# Nanobody variants against a Methylobacillus beta/gamma crystallin

The target is a beta/gamma crystallin from Methylobacillus.

Target sequence: MKWFAMALSTWLLVFASVASASPYADKQVFEEDARQGILKEQSSRDHFQFRGLIVTEFDDSLNLCGEMNKSDEPEWTRFIKVFDKGTERFELVWIEPGDAASEVEDFKKDQFGSYWDRRCSSLR

Starting nanobody, numbered sequentially along the chain: QLQLVESGGGLVQAGGSMRLSCAASGTIRRYTMGWHRQAPGKQRELVAKIFDDFPYYDDSVKGRFTISRDNTKNTVYLQMNSLKVEDTAVYYCAAEGLFNSKLTYWGQGTQVTVSS

In silico complex, binder last:
């Protein structure tokens, strides 16, 4: 009797995972919302361009990955914009750190690189 | 809001070992999890931090302490070996947001006392 109750509880846990489903069925709508979210985080005086955009999806997130820059600057910087399926909210944009003047800054650049390699590399 | 609760602190003899645990109220996958400590009359200092499988250690604990995490349990651990009296402090668990480093959650701390 207890092992049948555990099996039913397992099925209830499967249904609980459905509660974290993303509201984004259309990846183009996701991409547009993610881009608008990035722009809202920036100064209204700055204009940004995007290139190399890809959308990736995992059990816990949708991600917009790519490169961005200010229109008046030549540097392109990698970024990741994450939608958390559990909270149903966007995280703040994660912009790749530029300078590695210390071991702490090296760690932060390595964090970005690790996440990029795992979440922004996709089989198209 | 991510909530963090430390456990495992207490009294230990110098040369001994102790394992601290930090249970999180939600997923830790997108946080840099860390341990800090504050000795009486000193500033809080970083001890160790981990993102994914990449740990970082303060030089004072390198080789003696090991940070690890279990994403399925939303828990981070600090294994402390070869403890010294100088390791006596309140140990705090921290979660630093990858997407906003100003967003950091702290536990209430657990006392570690190393006696000679």
């Amino acid at each position: 009797m207890k092992w049948f109750a555990m099996a039913l509880s397992t099925w209830l846990l499967v249904f609980a995972s459905v509660a974290s489903a993303s509201p984004y069925a259309d990846k183009q709508v996701f991409e547009e919302d993610a881009r608008q979210g990035i722009l809202k985080e920036q100064s209204s005086r700055d204009h940004f361009q995007f290139r190399g955009l890809i959308v990736t999806e995992f059990d816990d997130s949708l991600n917009l990955c790519g490169e961005m820059n200010k229109s008046d600057e030549p540097e392109w910087t990698r970024f990741i914009k994450v939608f958390d399926k559990g909270t149903e909210r966007f995280e703040l944009v994660w912009i790749e750190p530029g300078d590695a003047a210390s071991e702490v800054e090296d760690f932060k650049k390595d964090q970005f690189g690790s996440y990029w390699d795992r979440r922004c590399s996709s089989l198209r | 809001q991510l909530q963090l609760v430390e456990s495992g602190g207490g009294l230990v003899q110098a040369g001994g070992s102790m394992r601290l645990s930090c249970a999180a109220s939600g997923t830790i996958r997108r946080y840099t999890m860390g341990w800090h400590r504050q000795a009486p009359g000193k500033q809080r200092e970083l001890v160790a931090k981990i993102f994914d499988d990449f740990p970082y250690y303060d030089d004072s604990v390198k080789g003696r302490f090991t940070i690890s995490r279990d994403n399925t349990k939303n828990t981070v651990y600090l294994q402390m070996n070869s403890l010294k009296v100088e390791d006596t402090a309140v140990y705090y668990c921290a979660a630093e947001g990858l997407f906003n480093s100003k967003l950091t959650y702290w536990g209430q701390g657990t006392q570690v006392t190393v006696s000679s």

All structures and effects here are computed rather than measured, and rest on a model's assessment of the predicted interface.

## CDR2 and CDR3 at the helix and Trp94

Valine in place of the binder's Phe54, in CDR2, is predicted to be helpful. The phenylalanine lies against target Ser114, whereas valine meets Phe107 and Asp110, further back along the same helix. A compact, branched hydrophobic side chain may suit that surface better. This variant becomes the parent sequence, against which the next change is judged.

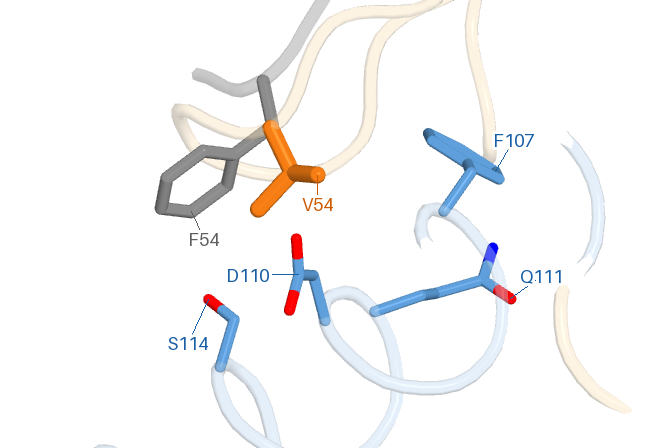
Valine (orange) in place of binder Phe54 (gray), with target Phe107, Asp110, Gln111 and Ser114 in blue. Dashes in these pictures mark polar contacts in a single prediction; the text goes by what most predictions agree on, which may be fewer bonds.

With isoleucine in place of Leu98 and tyrosine in place of Phe99, both in CDR3, predicted affinity decreases sharply. In the parent sequence, both residues touch target Trp94 and Tyr115, with Leu98 also reaching Gln111 and Phe99 reaching Val82 and Glu91. The model cannot place the variant reliably, so its contacts are unknown and neither change can be blamed alone. Both are dropped.

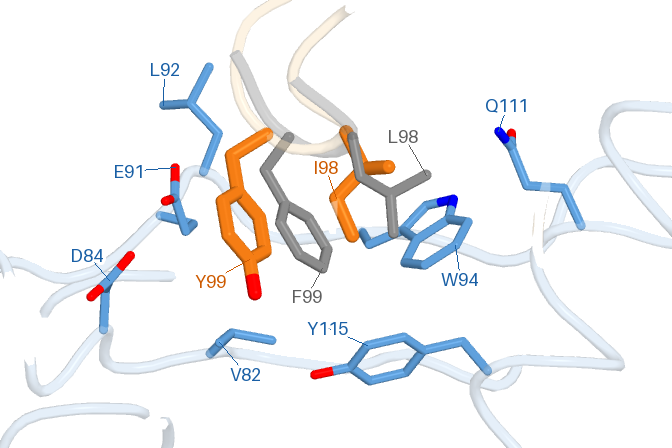
Isoleucine and tyrosine in place of binder Leu98 and Phe99, laid onto the parent's pose beside target Val82, Glu91, Trp94 and Tyr115.

Isoleucine in place of Pro55, in CDR2, increases predicted affinity. Either residue only grazes target Phe107, so direct contact does not explain the gain. Elsewhere, binder Arg30 gains a hydrogen bond to the backbone of target Asp60, and binder Asp52 stops packing against Ser114, which may reflect a small shift of the loops. Ile55 joins the parent sequence.

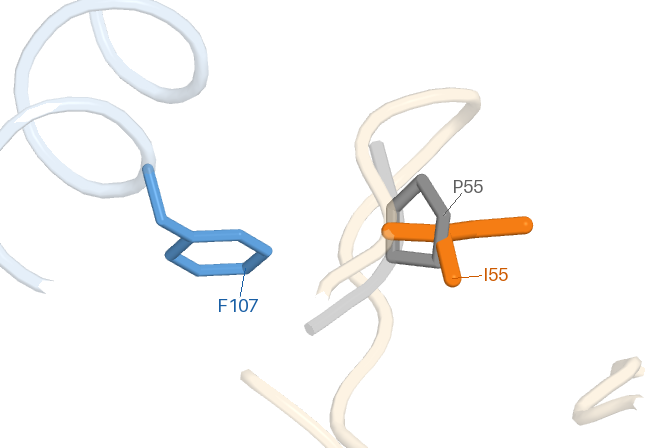
Isoleucine in place of binder Pro55, near target Phe107.

Leucine in place of Thr32 in CDR1, together with glutamate in place of Ile50 in CDR2, is predicted to be harmful. Leucine keeps threonine's contact with target Phe107 but has no hydroxyl for the hydrogen bond to Gln111, which binder Val54 now touches. Position 50 stays at the fringe of Phe107. The cost could lie in the lost bond or in putting a charge at a hydrophobic position, and neither change is kept.

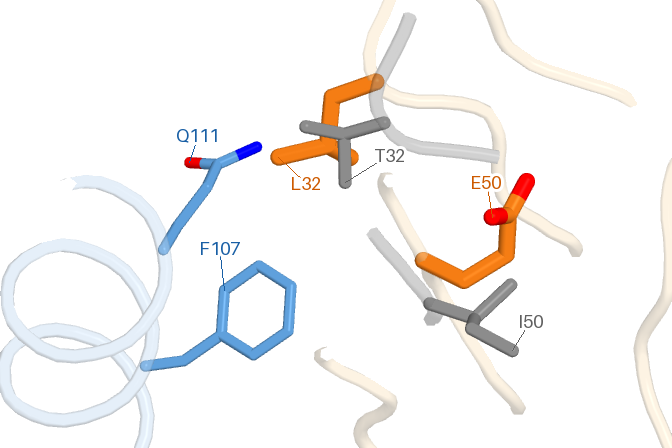
Leucine and glutamate in place of binder Thr32 and Ile50, with target Phe107 and Gln111.

Methionine in place of the binder's Leu98 decreases predicted affinity. It still meets target Trp94 and Tyr115 but loses Gln111. Binder Asn100 also leaves target Leu92, and Arg30 loses its hydrogen bond to the Asp60 backbone. The longer, more flexible side chain may seat CDR3 less well, and the parent sequence keeps leucine.

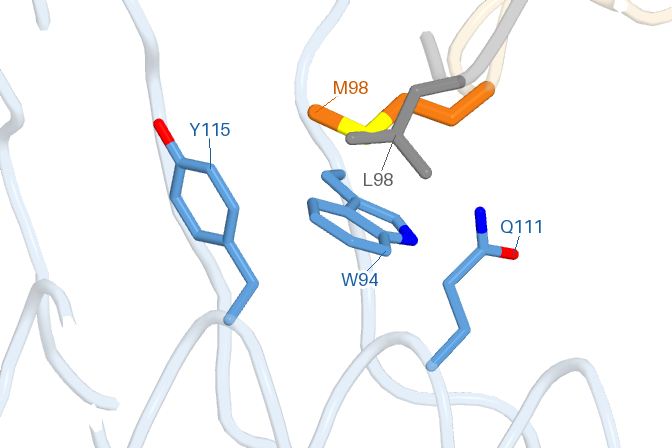
Methionine in place of binder Leu98, with target Trp94, Gln111 and Tyr115.

Serine in place of the binder's Val54 is predicted to be very harmful. Contact with target Phe107 remains, that with Asp110 goes, and binder Arg29 comes close to the similarly charged target Arg119. Since valine outranks both phenylalanine and serine, the site seems to prefer moderate nonpolar bulk. Val54 stays.

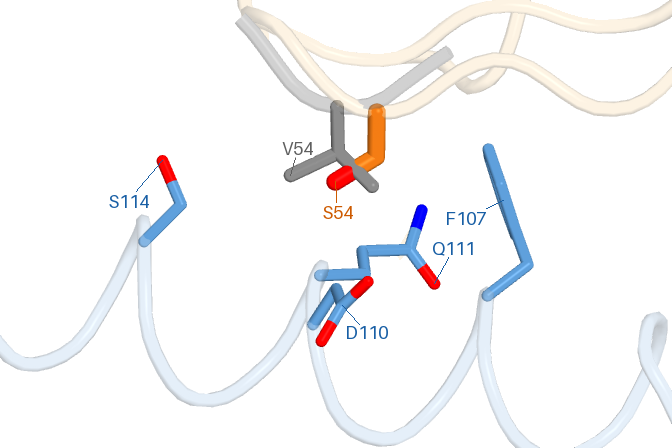
Serine in place of binder Val54, with target Phe107, Asp110, Gln111 and Ser114.

Leucine in place of the binder's Phe99 is predicted to be harmless, with no clear gain. Where the ring spans target Val82, Glu91, Trp94 and Tyr115, leucine holds only Trp94. Binder Leu98 also loses target Gln111, while Arg30 settles against Asp60. The ring's wider reach appears dispensable, though the parent sequence retains it.

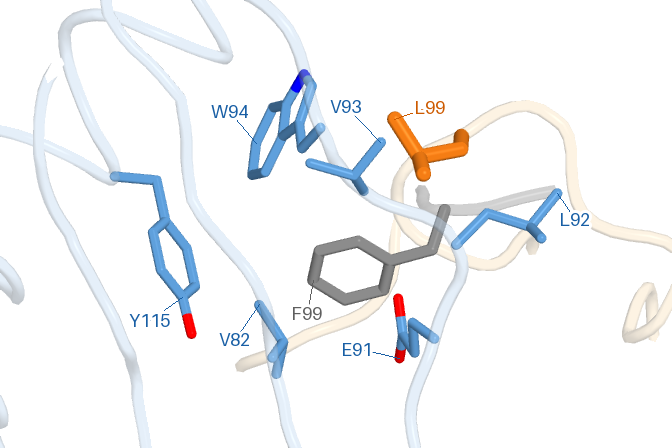
Leucine in place of binder Phe99, with target Val82, Glu91, Trp94 and Tyr115.

Tyrosine in place of Phe51 and glutamine in place of Ile55, both in CDR2, leave predicted affinity about the same. Tyrosine keeps target Gln111 but loses Tyr115, and glutamine skims Phe107 as isoleucine does. Added polarity seems tolerated in this pair, but it is not carried forward.

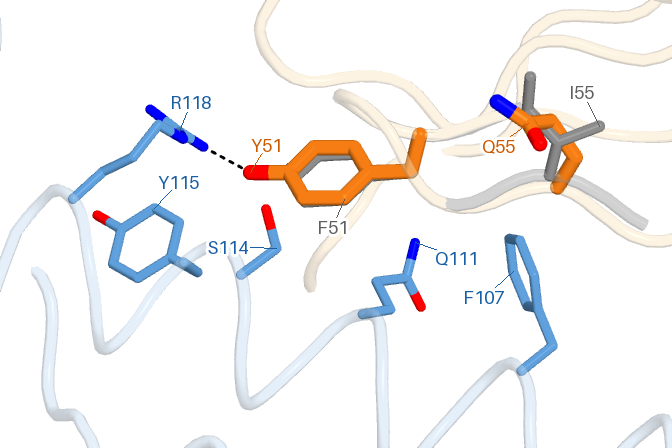
Tyrosine and glutamine in place of binder Phe51 and Ile55, with target Phe107, Gln111 and Tyr115.

## CDR1 at the arginine pair, and neighbouring loops

Aspartate in place of Arg30, in CDR1, is predicted to be helpful. Arginine forms salt bridges with target Asp60, Asp84 and Glu91 but sits near the positive Arg119. Aspartate gives these up and bridges to target Arg118 and Arg119, apparently a good trade despite the negative Asp60 nearby. Binder Asp52 also regains its packing against Ser114, while Leu98 loses Gln111. Asp30 enters the parent sequence.

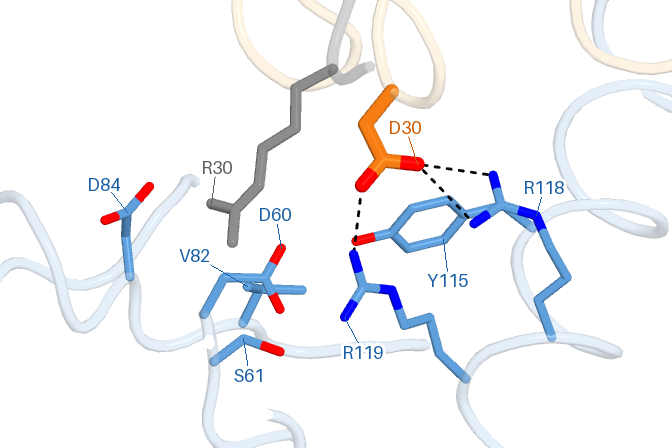
Aspartate in place of binder Arg30, with target Asp60, Asp84, Arg118 and Arg119.

With proline in place of Leu98 and glutamate in place of Lys102, both in CDR3, predicted affinity decreases greatly. Proline keeps target Trp94 but loses Tyr115, and position 102 has no lasting target contact in either form. A new salt bridge from binder Arg29 to target Asp59 evidently does not compensate. This variant cannot separate the two changes, and it is set aside.

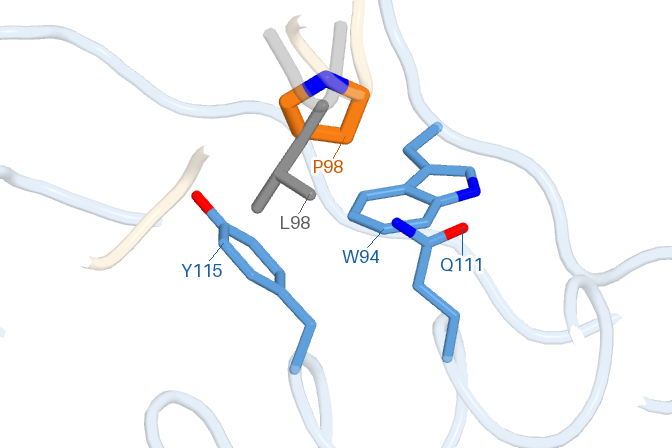
Proline in place of binder Leu98, with target Trp94, Gln111 and Tyr115.

Arginine in place of Tyr56 in CDR2, with asparagine in place of Phe99 in CDR3, is predicted to be harmful. Arginine keeps target Phe107 and forms a salt bridge with Asp110, but gives up Glu103 and Val104. Asparagine keeps Trp94 and exchanges the ring's other contacts for hydrogen bonds to the backbone of target Leu92 and Val93. The new polar contacts may not repay the lost packing, though each change's share is unknown. Neither is adopted.

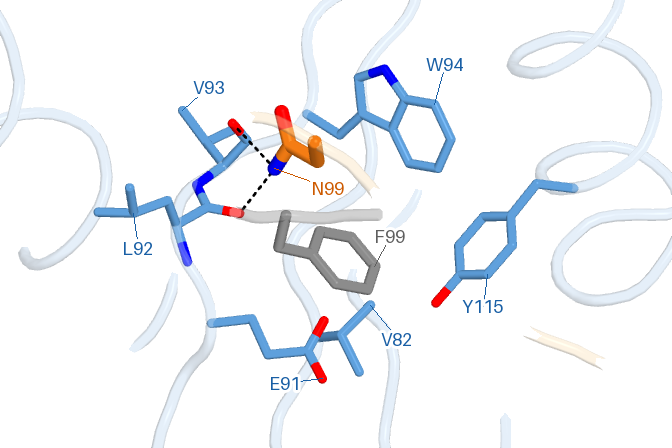
Asparagine in place of binder Phe99, with target Leu92, Val93, Trp94 and Tyr115.

Proline in place of the binder's Leu98, now on its own, is predicted to be very harmful. It rests on target Trp94 and makes a backbone hydrogen bond to it, but again loses Tyr115. Proline is therefore enough for a large drop in this parent sequence, without Glu102, and is not kept.

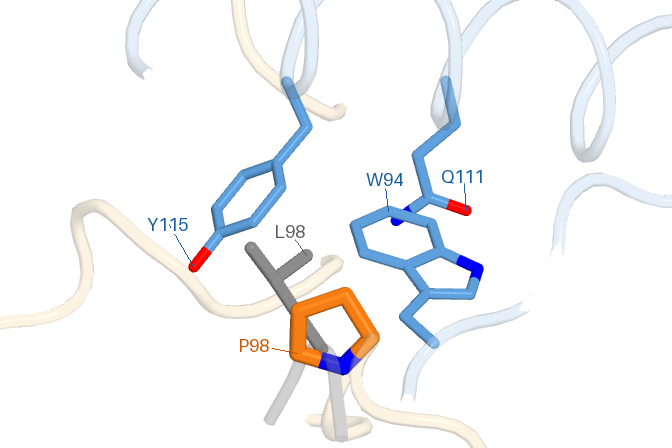
Proline alone in place of binder Leu98, with target Trp94, Gln111 and Tyr115.

Glutamine in place of the binder's Asp30 decreases predicted affinity. The neutral side chain loses the bridges to target Arg118 and Arg119 and finds no stable partner, although binder Leu98 regains Gln111. This supports the inference that negative charge is what matters here. Asp30 stays.

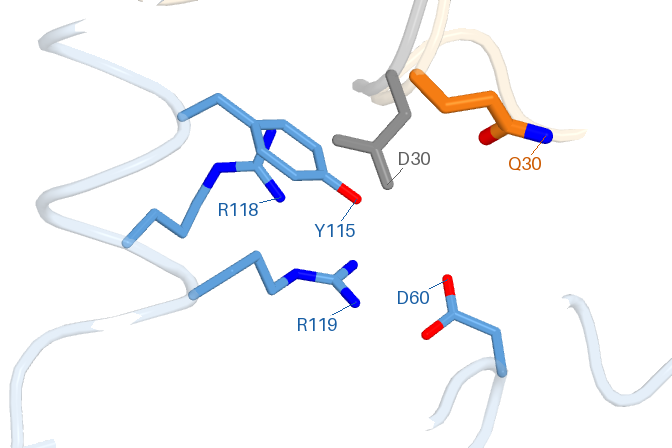
Glutamine in place of binder Asp30, with target Asp60, Tyr115, Arg118 and Arg119.

## The loops around Trp94 and Ser114

With serine in place of Gly97 and proline in place of Leu98, both in CDR3, predicted affinity increases. Proline again touches target Trp94 without Tyr115, but binder Asp30 now packs against Tyr115 and binder Phe51 against Trp94. Serine is the only difference from the proline-only variant, yet like glycine it makes no persistent target contact. It may act through loop shape, restricting the backbone in a way that accommodates proline. Both changes pass into the parent sequence.

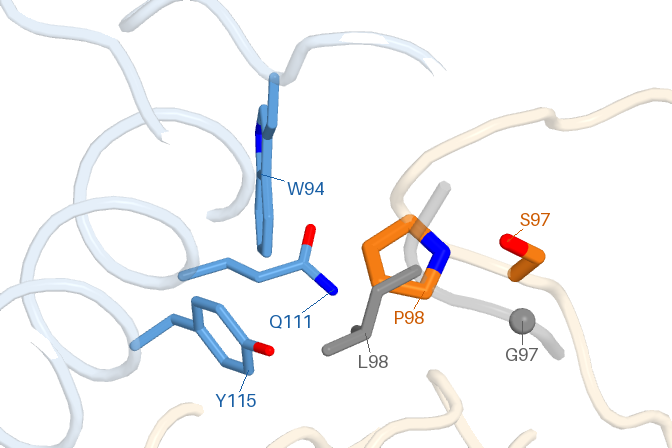
Serine and proline in place of binder Gly97 and Leu98, with target Trp94, Gln111 and Tyr115.

Tryptophan in place of Ile50 and glutamine in place of Asp52, both in CDR2, are predicted to be very harmful. Glutamine hydrogen-bonds to target Ser114 and Arg118 but cannot keep aspartate's salt bridge to Arg118. Binder Asp30 loses its own bridge to that arginine and its contact with Tyr115. Tryptophan, like isoleucine, hardly reaches target Phe107. Lost charge pairing or added bulk could be responsible, and both changes are dropped.

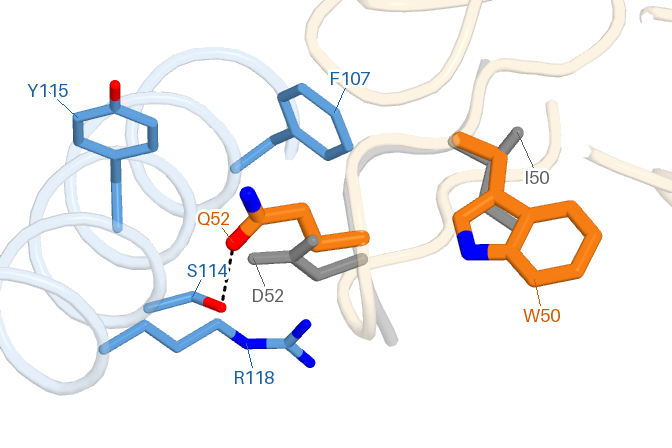
Tryptophan and glutamine in place of binder Ile50 and Asp52, with target Phe107, Ser114, Tyr115 and Arg118.

Phenylalanine in place of the binder's Pro98 decreases predicted affinity steeply. The larger ring still touches only target Trp94. Binder Asp30 loses Tyr115, and Arg29 moves its salt bridge from target Asp60 to Asp59. The loop arrangement with Ser97 may depend on proline, which is retained.

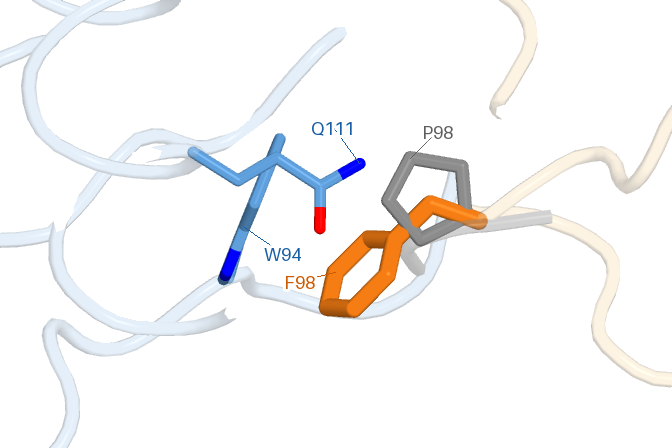
Phenylalanine in place of binder Pro98, with target Trp94 and Gln111.

## The whole interface

The best design carries Asp30, Val54, Ile55, Ser97 and Pro98. Its predicted affinity is far above that of the start, and its interface is modelled with confidence.

Final sequence: QLQLVESGGGLVQAGGSMRLSCAASGTIRDYTMGWHRQAPGKQRELVAKIFDDVIYYDDSVKGRFTISRDNTKNTVYLQMNSLKVEDTAVYYCAAESPFNSKLTYWGQGTQVTVSS

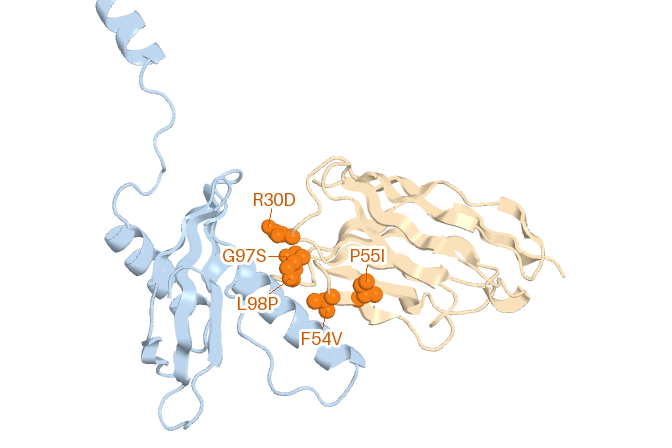
The final complex, with the target pale blue, the binder pale orange and the side chains that differ from the start as orange spheres.

The predictions favor a binder that covers the target helix from Glu103 to Arg119 and reaches across to Trp94. Around target Phe107, they favor a compact hydrophobic residue at binder position 54 and isoleucine over proline at 55. Tyr56 and the hydrogen-bonding Thr32 appear worth keeping, though each is changed only as part of a pair. Opposite target Arg118 and Arg119, they favor aspartate at binder position 30 and probably at 52. At target Trp94, they favor nonpolar packing from binder Phe51, Pro98 and Phe99, with Ser97 accompanying the proline. Leucine at 99 is tolerated in an earlier parent sequence.

In the binder, the predictions argue against serine at 54, arginine or glutamine at 30, and methionine or phenylalanine at 98, as well as Pro98 following Gly97. Charge or bulk at 50 also calls for caution, although that evidence comes only from paired changes.